# An antibody Fv against an AraC/XylS-type helix-turn-helix protein

The target was an HTH araC/xylS-type domain-containing protein from Actinomycetes.

Target sequence: MGHLPARRPAALDRLAERAGLSSRSLARRFTEQLGTSPGKWLLRQRLDAARVMLEQTDLPVETIATRVGLTSAVNLRRRFRAYLGTTPGAYRRTFGQP

Starting Fv, with heavy (HC) and light (LC) chains each numbered sequentially: VH: QVQLQESGPGLVAPSQSLSITCTVSGFSLTRYAVNWVRQPPGKGLEWLGMIRRRGTTSYNSALKSRLSISKDNSKSQVFLKMNSLHTDDTARYYCARSDDTGFDYWGQGTTLTVSS VL: DIVLTQSPASLSASVGETVTITCRASGNKDIEIAWYQQKQGKSPQLLVYYTDRLADGVPSRFSGSGSGTQYSLKINSLQPEDFGSYYCQHASGSDPTFGGGTKLEIK

Co-folded model of the target and the binder:
Amino acid sequence: MGHLPARRPAALDRLAERAGLSSRSLARRFTEQLGTSPGKWLLRQRLDAARVMLEQTDLPVETIATRVGLTSAVNLRRRFRAYLGTTPGAYRRTFGQP
Amino acid sequence: QVQLQESGPGLVAPSQSLSITCTVSGFSLTRYAVNWVRQPPGKGLEWLGMIRRRGTTSYNSALKSRLSISKDNSKSQVFLKMNSLHTDDTARYYCARSDDTGFDYWGQGTTLTVSS
Amino acid sequence: DIVLTQSPASLSASVGETVTITCRASGNKDIEIAWYQQKQGKSPQLLVYYTDRLADGVPSRFSGSGSGTQYSLKINSLQPEDFGSYYCQHASGSDPTFGGGTKLEIK
Repeated sequence: MGHLPARRPAALDRLAERAGLSSRSLARRFTEQLGTSPGKWLLRQRLDAARVMLEQTDLPVETIATRVGLTSAVNLRRRFRAYLGTTPGAYRRTFGQP
Repeated sequence: QVQLQESGPGLVAPSQSLSITCTVSGFSLTRYAVNWVRQPPGKGLEWLGMIRRRGTTSYNSALKSRLSISKDNSKSQVFLKMNSLHTDDTARYYCARSDDTGFDYWGQGTTLTVSS
Repeated sequence: DIVLTQSPASLSASVGETVTITCRASGNKDIEIAWYQQKQGKSPQLLVYYTDRLADGVPSRFSGSGSGTQYSLKINSLQPEDFGSYYCQHASGSDPTFGGGTKLEIK
């Protein structure tokens, strides 16, 4: 799995290309092997990366969003809340390393 | 219960340096950022800079060469230093707590007058 | 850096009226806006964060909205205690800058 850029849906096309598969074939293999779609899996990876950056850095939420491949702080907050039930700021206050 | 309080010299001559201390209580400087904001008489708010929970800083780009922000977590104090003062630096200076939700608690502010 | 342009710079209104203050952001992406009220001689107080969420204890007659480059604070049914200055702020960036302010005066 090397480095999937945590940015855009195009990351899935690059993964499929490196594996020699169409995007549809990749999605089928994800469903068969992992029980999830490549898109949902990629979003999960991006949110996990954001969580780690919130814990380990002082980076602003807007910067984190860009670095993990979400389009904005607005998008990161919406996805993060759905994923963890809390905001990035509240998460950082609780779990952030000093 | 959350409080911030600024203390500073009040009156300073041009070309000298300013040092203002923000003393906080009710929260930890290891959990929240603190910002400095000034307001010249009759004018709007100008953000000066901040120090984040892990000690990183950011500054207003127009003022960066003259500003330094530091803190002492154990004393619950944040420090603003500004060099090469001008009369245009006359303002009320505030410290304010922030996280992802904006600046939720502010001190009362302390007035700095720069006059020869 | 994002530049915030508030309008109007000042406005007069009567108790009971509804007013809207606008904040326009430079650039072309969605951002998060906070709104502050500052009464004469007092420190600013947070009213709205994340563009449209009321801070604790803020009356429901205040509301924030917007996306992209246009953001607004609306105050329904003005009360005597609502007169003062209002500021928007780009709250989520590394340079949390303020708009120029709007002074709301009693007519």

All structures and effects were computed, not measured by experiment.

## Loops facing target Val74 and Asp58

The binding prediction for LC p.Asp30Glu + p.Ala91Gln was a gain over the starting design. In CDR-L1, Asp30 had only grazed target Ser72 and Val74, whereas the longer glutamate hydrogen-bonded to the serine and packed against the valine. Neither residue at 91 made steady contact, but neighbouring LC residues 92–94 gained hydrogen bonds to target Glu62. The mutations, whose contributions were not separated, together became the current lead.

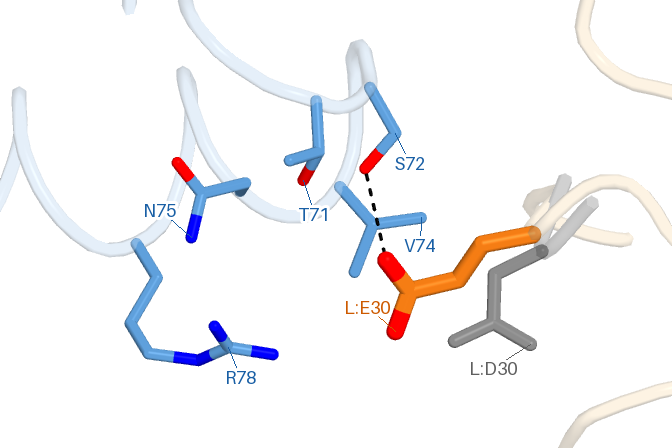
LC p.Asp30Glu near target Ser72 and Val74, with the old side chain gray, the new one orange and target residues blue. Only one of the repeated predictions is pictured each time, with dashes for its possible hydrogen bonds; only those that persist from model to model count as bonds in the text.

Carrying HC p.Thr56Met + LC p.Tyr50Pro, the binder was predicted to be greatly impaired relative to the current lead. Methionine lacked the hydroxyl through which Thr56 had bonded to target Asp58, and proline gave up the tyrosine's packing on target Arg77 and Thr87. Either loss could have mattered.

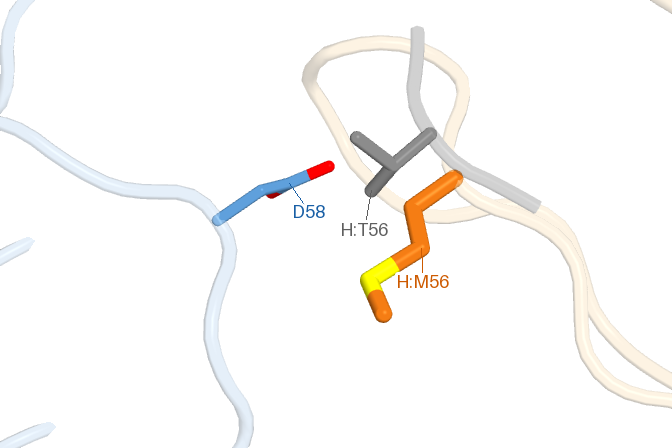
HC p.Thr56Met beside target Asp58.

The HC p.Arg54Ser + LC p.Tyr50Glu mutant seemed, in the model, to bind far less strongly than the current lead. Arg54, in CDR-H2, had hydrogen-bonded to the backbone of target Gln56, Gln97 and Pro98. Serine probably lacked that reach, and the aromatic ring at LC 50 was gone too, but no reliable pose emerged to confirm either explanation.

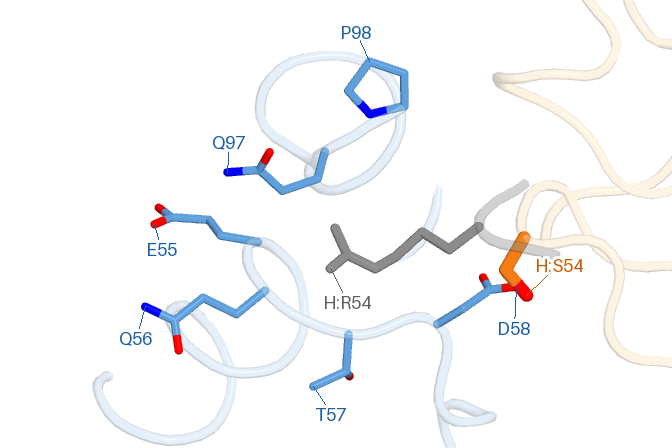
HC p.Arg54Ser near target Gln56, Asp58, Gln97 and Pro98.

For LC p.Pro96Trp, the interface was predicted to bind worse. Neither residue steadily touched the target, so the contacts offered no explanation. The bulky indole may have disturbed CDR-L3.

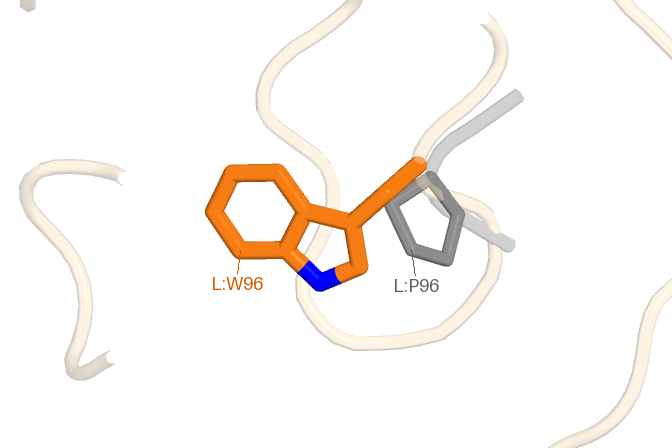
LC p.Pro96Trp, with no target residue close enough to draw.

HC p.Arg54His + LC p.Glu30Asp greatly weakened predicted binding, and the complex could not be modelled with confidence. Asp30 had been tolerated in the starting design, which cast more suspicion on histidine. Like serine, it is probably too short to replace arginine's bonds to the target backbone.

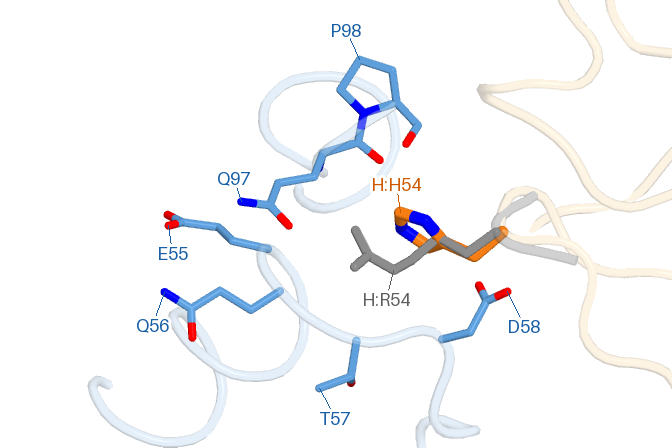
HC p.Arg54His near target Gln56, Asp58, Gln97 and Pro98.

The prediction for HC p.Arg52Gln + LC p.Gly93Glu was a large loss, again without a dependable pose. Arg52 had rested against target Asp58, and the Gly93 backbone had bonded to target Glu62. Removing a positive charge near one acid and adding a negative charge near another were both plausible causes.

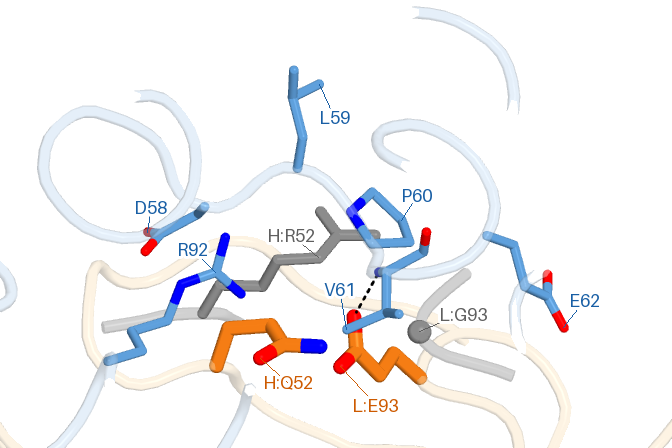
HC p.Arg52Gln + LC p.Gly93Glu near target Asp58, Pro60 and Glu62.

## Around target Arg93, Arg77 and Glu62

With HC p.Arg31Thr + p.Tyr32Arg, predicted binding fell far below that of the current lead. In CDR-H1, threonine lost Arg31's hydrogen bond to the backbone of target Arg93. Arg32 packed on that residue as tyrosine had, but brought like charges together, probably at a cost. The CDR-L3 bonds to target Glu62 also disappeared.

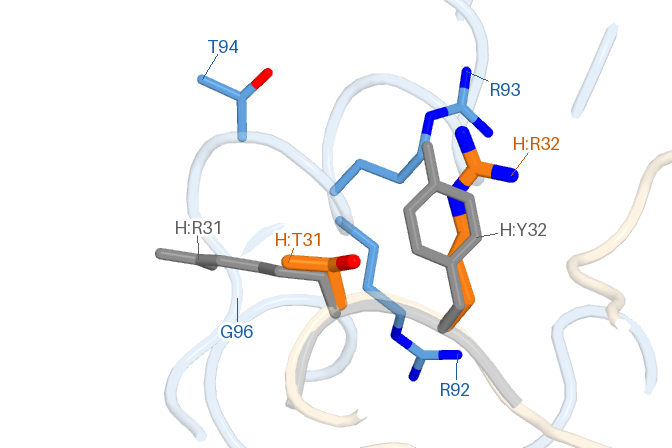
HC p.Arg31Thr + p.Tyr32Arg beside target Arg93.

The LC p.Glu32Asp mutant appeared, by computation, to bind more strongly and became the current lead. Glu32 had been packing on target Val74, and aspartate kept that contact while forming a salt bridge with target Arg77. The LC Gln91 backbone also bonded to Arg77, and HC Asp99 and Thr101 settled against target Gly89 and Thr87, respectively. The shorter acid apparently allowed a closer fit.

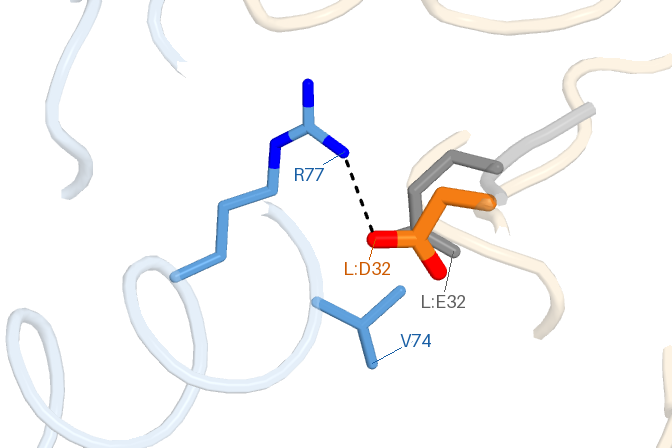
LC p.Glu32Asp beside target Val74 and Arg77.

For HC p.Asp100Pro + LC p.Ser92Arg, the interface was expected to bind much worse, and no trustworthy pose was found. Asp100, in CDR-H3, had packed on target Val61 and formed a salt bridge with target Arg77, while Ser92 had bonded to target Glu62. Proline could not supply the charge, though the large arginine may also have interfered.

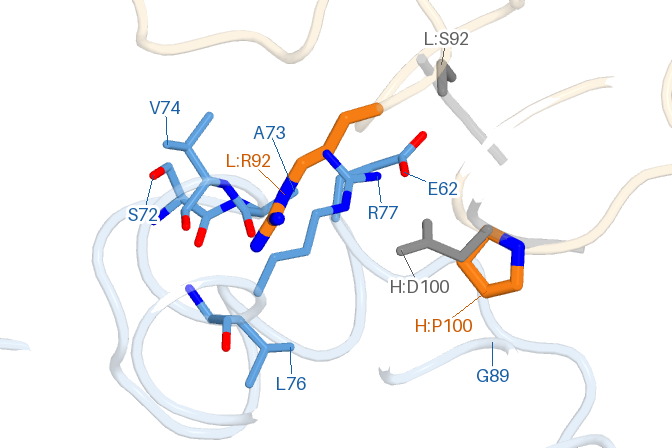
HC p.Asp100Pro + LC p.Ser92Arg, laid onto the earlier design's pose near target Glu62, Val74 and Arg77.

LC p.Ser92Tyr + p.Gly93Tyr sharply reduced predicted binding. Tyr92 packed on target Glu62 instead of hydrogen-bonding to it, while Tyr93 kept its backbone bond and added packing on target Pro60. HC Gly55 and Thr56 lost their backbone bonds to target Asp58, suggesting that the rings had nudged CDR-H2 aside.

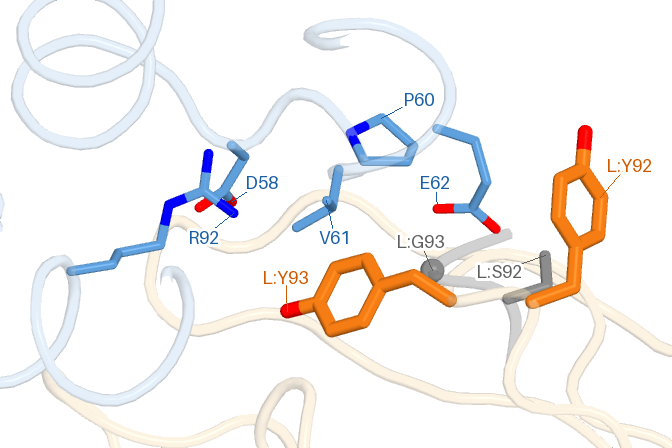
LC p.Ser92Tyr + p.Gly93Tyr near target Pro60 and Glu62.

## CDR-H1 and CDR-H2

The computed result for HC p.Arg31Glu + p.Gly55Arg was a gain, and this mutant became the current lead. Glu31 packed on target Arg93, which Arg31 had by then only brushed. Arg55 lost glycine's backbone bond to target Asp58 and made only slight contact, while HC Arg53 traded backbone bonds to target Leu54 and Thr57 for bonding to Gly96. Both mutations improved charge matching, a possible explanation, although neither formed a salt bridge or was tested alone.

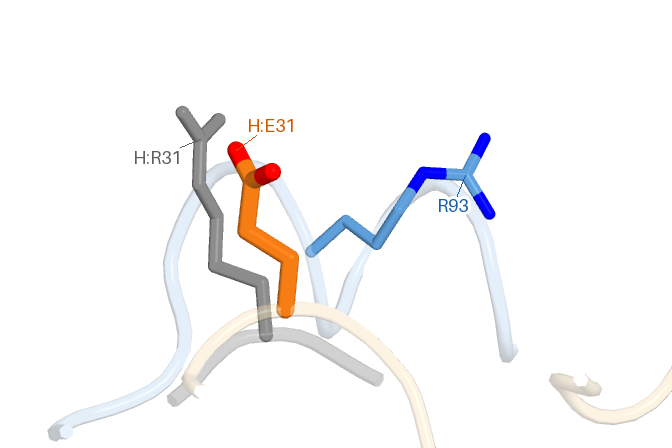
HC p.Arg31Glu beside target Arg93.

Carrying HC p.Arg55Lys + p.Thr56Arg, the binder was impaired in predicted binding. Neither new residue held steady contact, so Thr56's packing and hydrogen bonds with target Asp58 vanished. HC Arg53 gained a salt bridge to Asp58 but left target Gly96. As with Met56, the result suggested that a small hydroxyl side chain suited this spot.

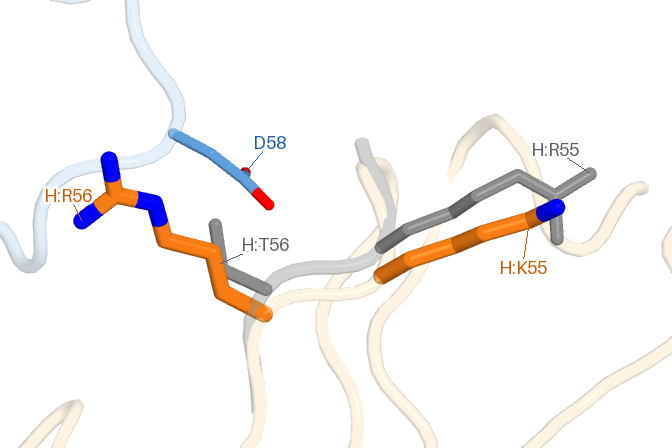
HC p.Arg55Lys + p.Thr56Arg near target Asp58.

## The LC loops and CDR-H3

The LC p.Arg53Trp mutant was modelled as binding far less strongly than the current lead. This CDR-L2 arginine had packed on target Arg81 despite their like charges, and tryptophan kept the packing while removing the apparent repulsion. The contacts did not account for the loss.

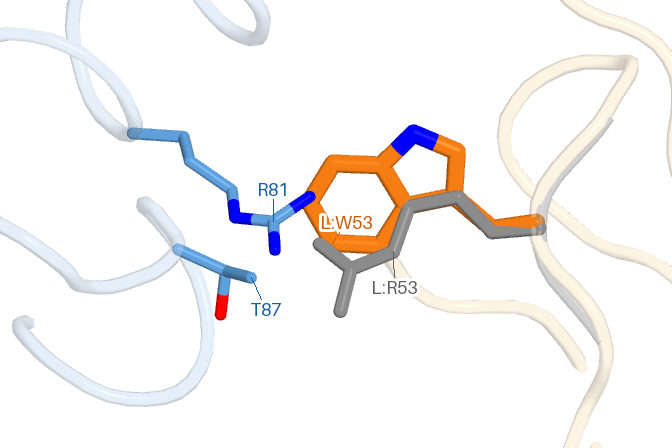
LC p.Arg53Trp near target Arg81 and Thr87.

For LC p.Glu30Lys + p.Ile31Leu, predicted binding was about the same, and the current lead was kept. Lysine lost the hydrogen bond to target Ser72 but still packed on Val74, which leucine, like isoleucine, only skimmed. Length may therefore have mattered more than charge at position 30.

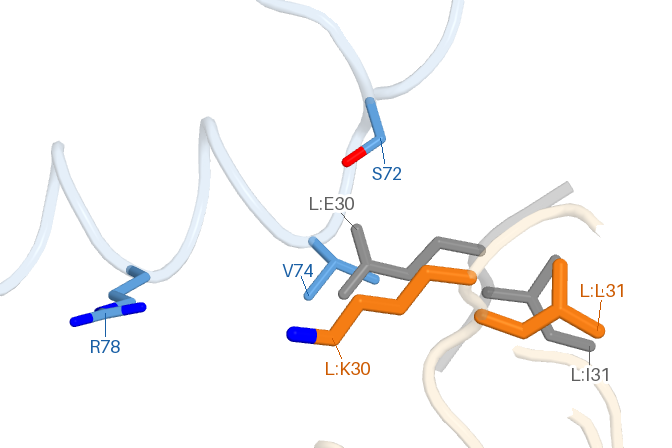
LC p.Glu30Lys + p.Ile31Leu near target Ser72, Val74 and Arg78.

HC p.Asp100Trp greatly weakened predicted binding and left the pose uncertain. Here position 100 changed alone, confirming its sensitivity in the model. Tryptophan could not form aspartate's salt bridge with target Arg77 and was probably too large for the space beside target Val61.

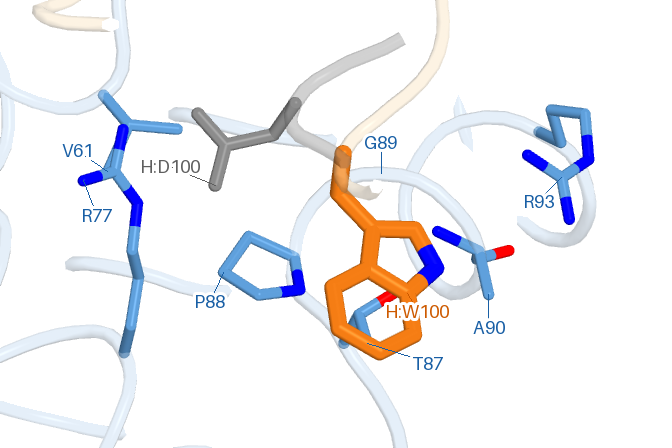
HC p.Asp100Trp, laid onto the earlier design's pose near target Val61, Arg77 and Gly89.

The prediction for LC p.Gln91Pro was a loss. The backbone bond to target Arg77 disappeared, as did the HC Asp100 salt bridge and CDR-H3 packing on target Thr87 and Gly89. New contacts, including a salt bridge from LC Glu30 to target Arg78, evidently did not compensate. Proline's rigid backbone may have reshaped the site around Arg77.

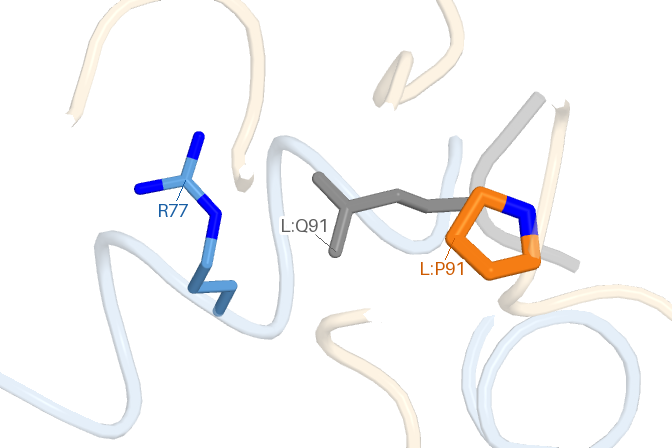
LC p.Gln91Pro beside target Arg77.

With LC p.Ser92Asn, the binder was essentially unchanged in predicted binding, and the mutation was not carried forward. Asparagine hydrogen-bonded to target Glu62 as serine had, and HC Arg55 gained a backbone bond to target Asp58. Either small polar residue seemed adequate.

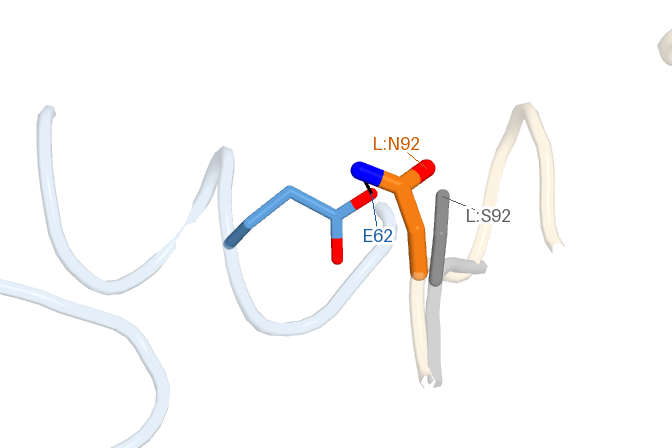
LC p.Ser92Asn beside target Glu62.

## The interface as a whole

The best design combined HC p.Arg31Glu + p.Gly55Arg with LC p.Asp30Glu + p.Glu32Asp + p.Ala91Gln. It had a confidently modelled interface and was predicted to bind far better than the starting Fv.

Final sequence: VH: QVQLQESGPGLVAPSQSLSITCTVSGFSLTEYAVNWVRQPPGKGLEWLGMIRRRRTTSYNSALKSRLSISKDNSKSQVFLKMNSLHTDDTARYYCARSDDTGFDYWGQGTTLTVSS VL: DIVLTQSPASLSASVGETVTITCRASGNKEIDIAWYQQKQGKSPQLLVYYTDRLADGVPSRFSGSGSGTQYSLKINSLQPEDFGSYYCQHQSGSDPTFGGGTKLEIK

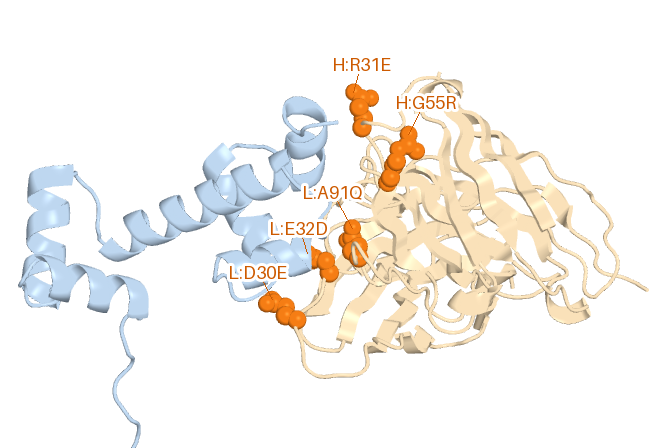
The final complex, with the target pale blue, the binder pale orange and side chains that differ from the start as orange spheres.

The predictions favored short acids around target Arg77, supplied by HC Asp100 and LC Asp32, with LC Tyr50 packing alongside and a non-proline backbone at LC 91. Target Arg93 was best met by HC Glu31, Tyr32 and Asp99, and target Val74 by a long side chain at LC 30.

Around target Asp58, the favored arrangement was HC Arg52 and the hydroxyl of Thr56, with HC Arg53 and Arg54 bonding to the target backbone. Target Glu62 suited small residues at LC 92–94, with a hydrogen-bond donor at 92. Several of these preferences rested on paired mutations and remained tentative.

The predictions argued against bulky aromatics in CDR-L3 or at HC 100, long side chains at HC 56 and shorter ones at HC 54. They also favored keeping LC Arg53 over tryptophan, despite its like-charged neighbour on the target.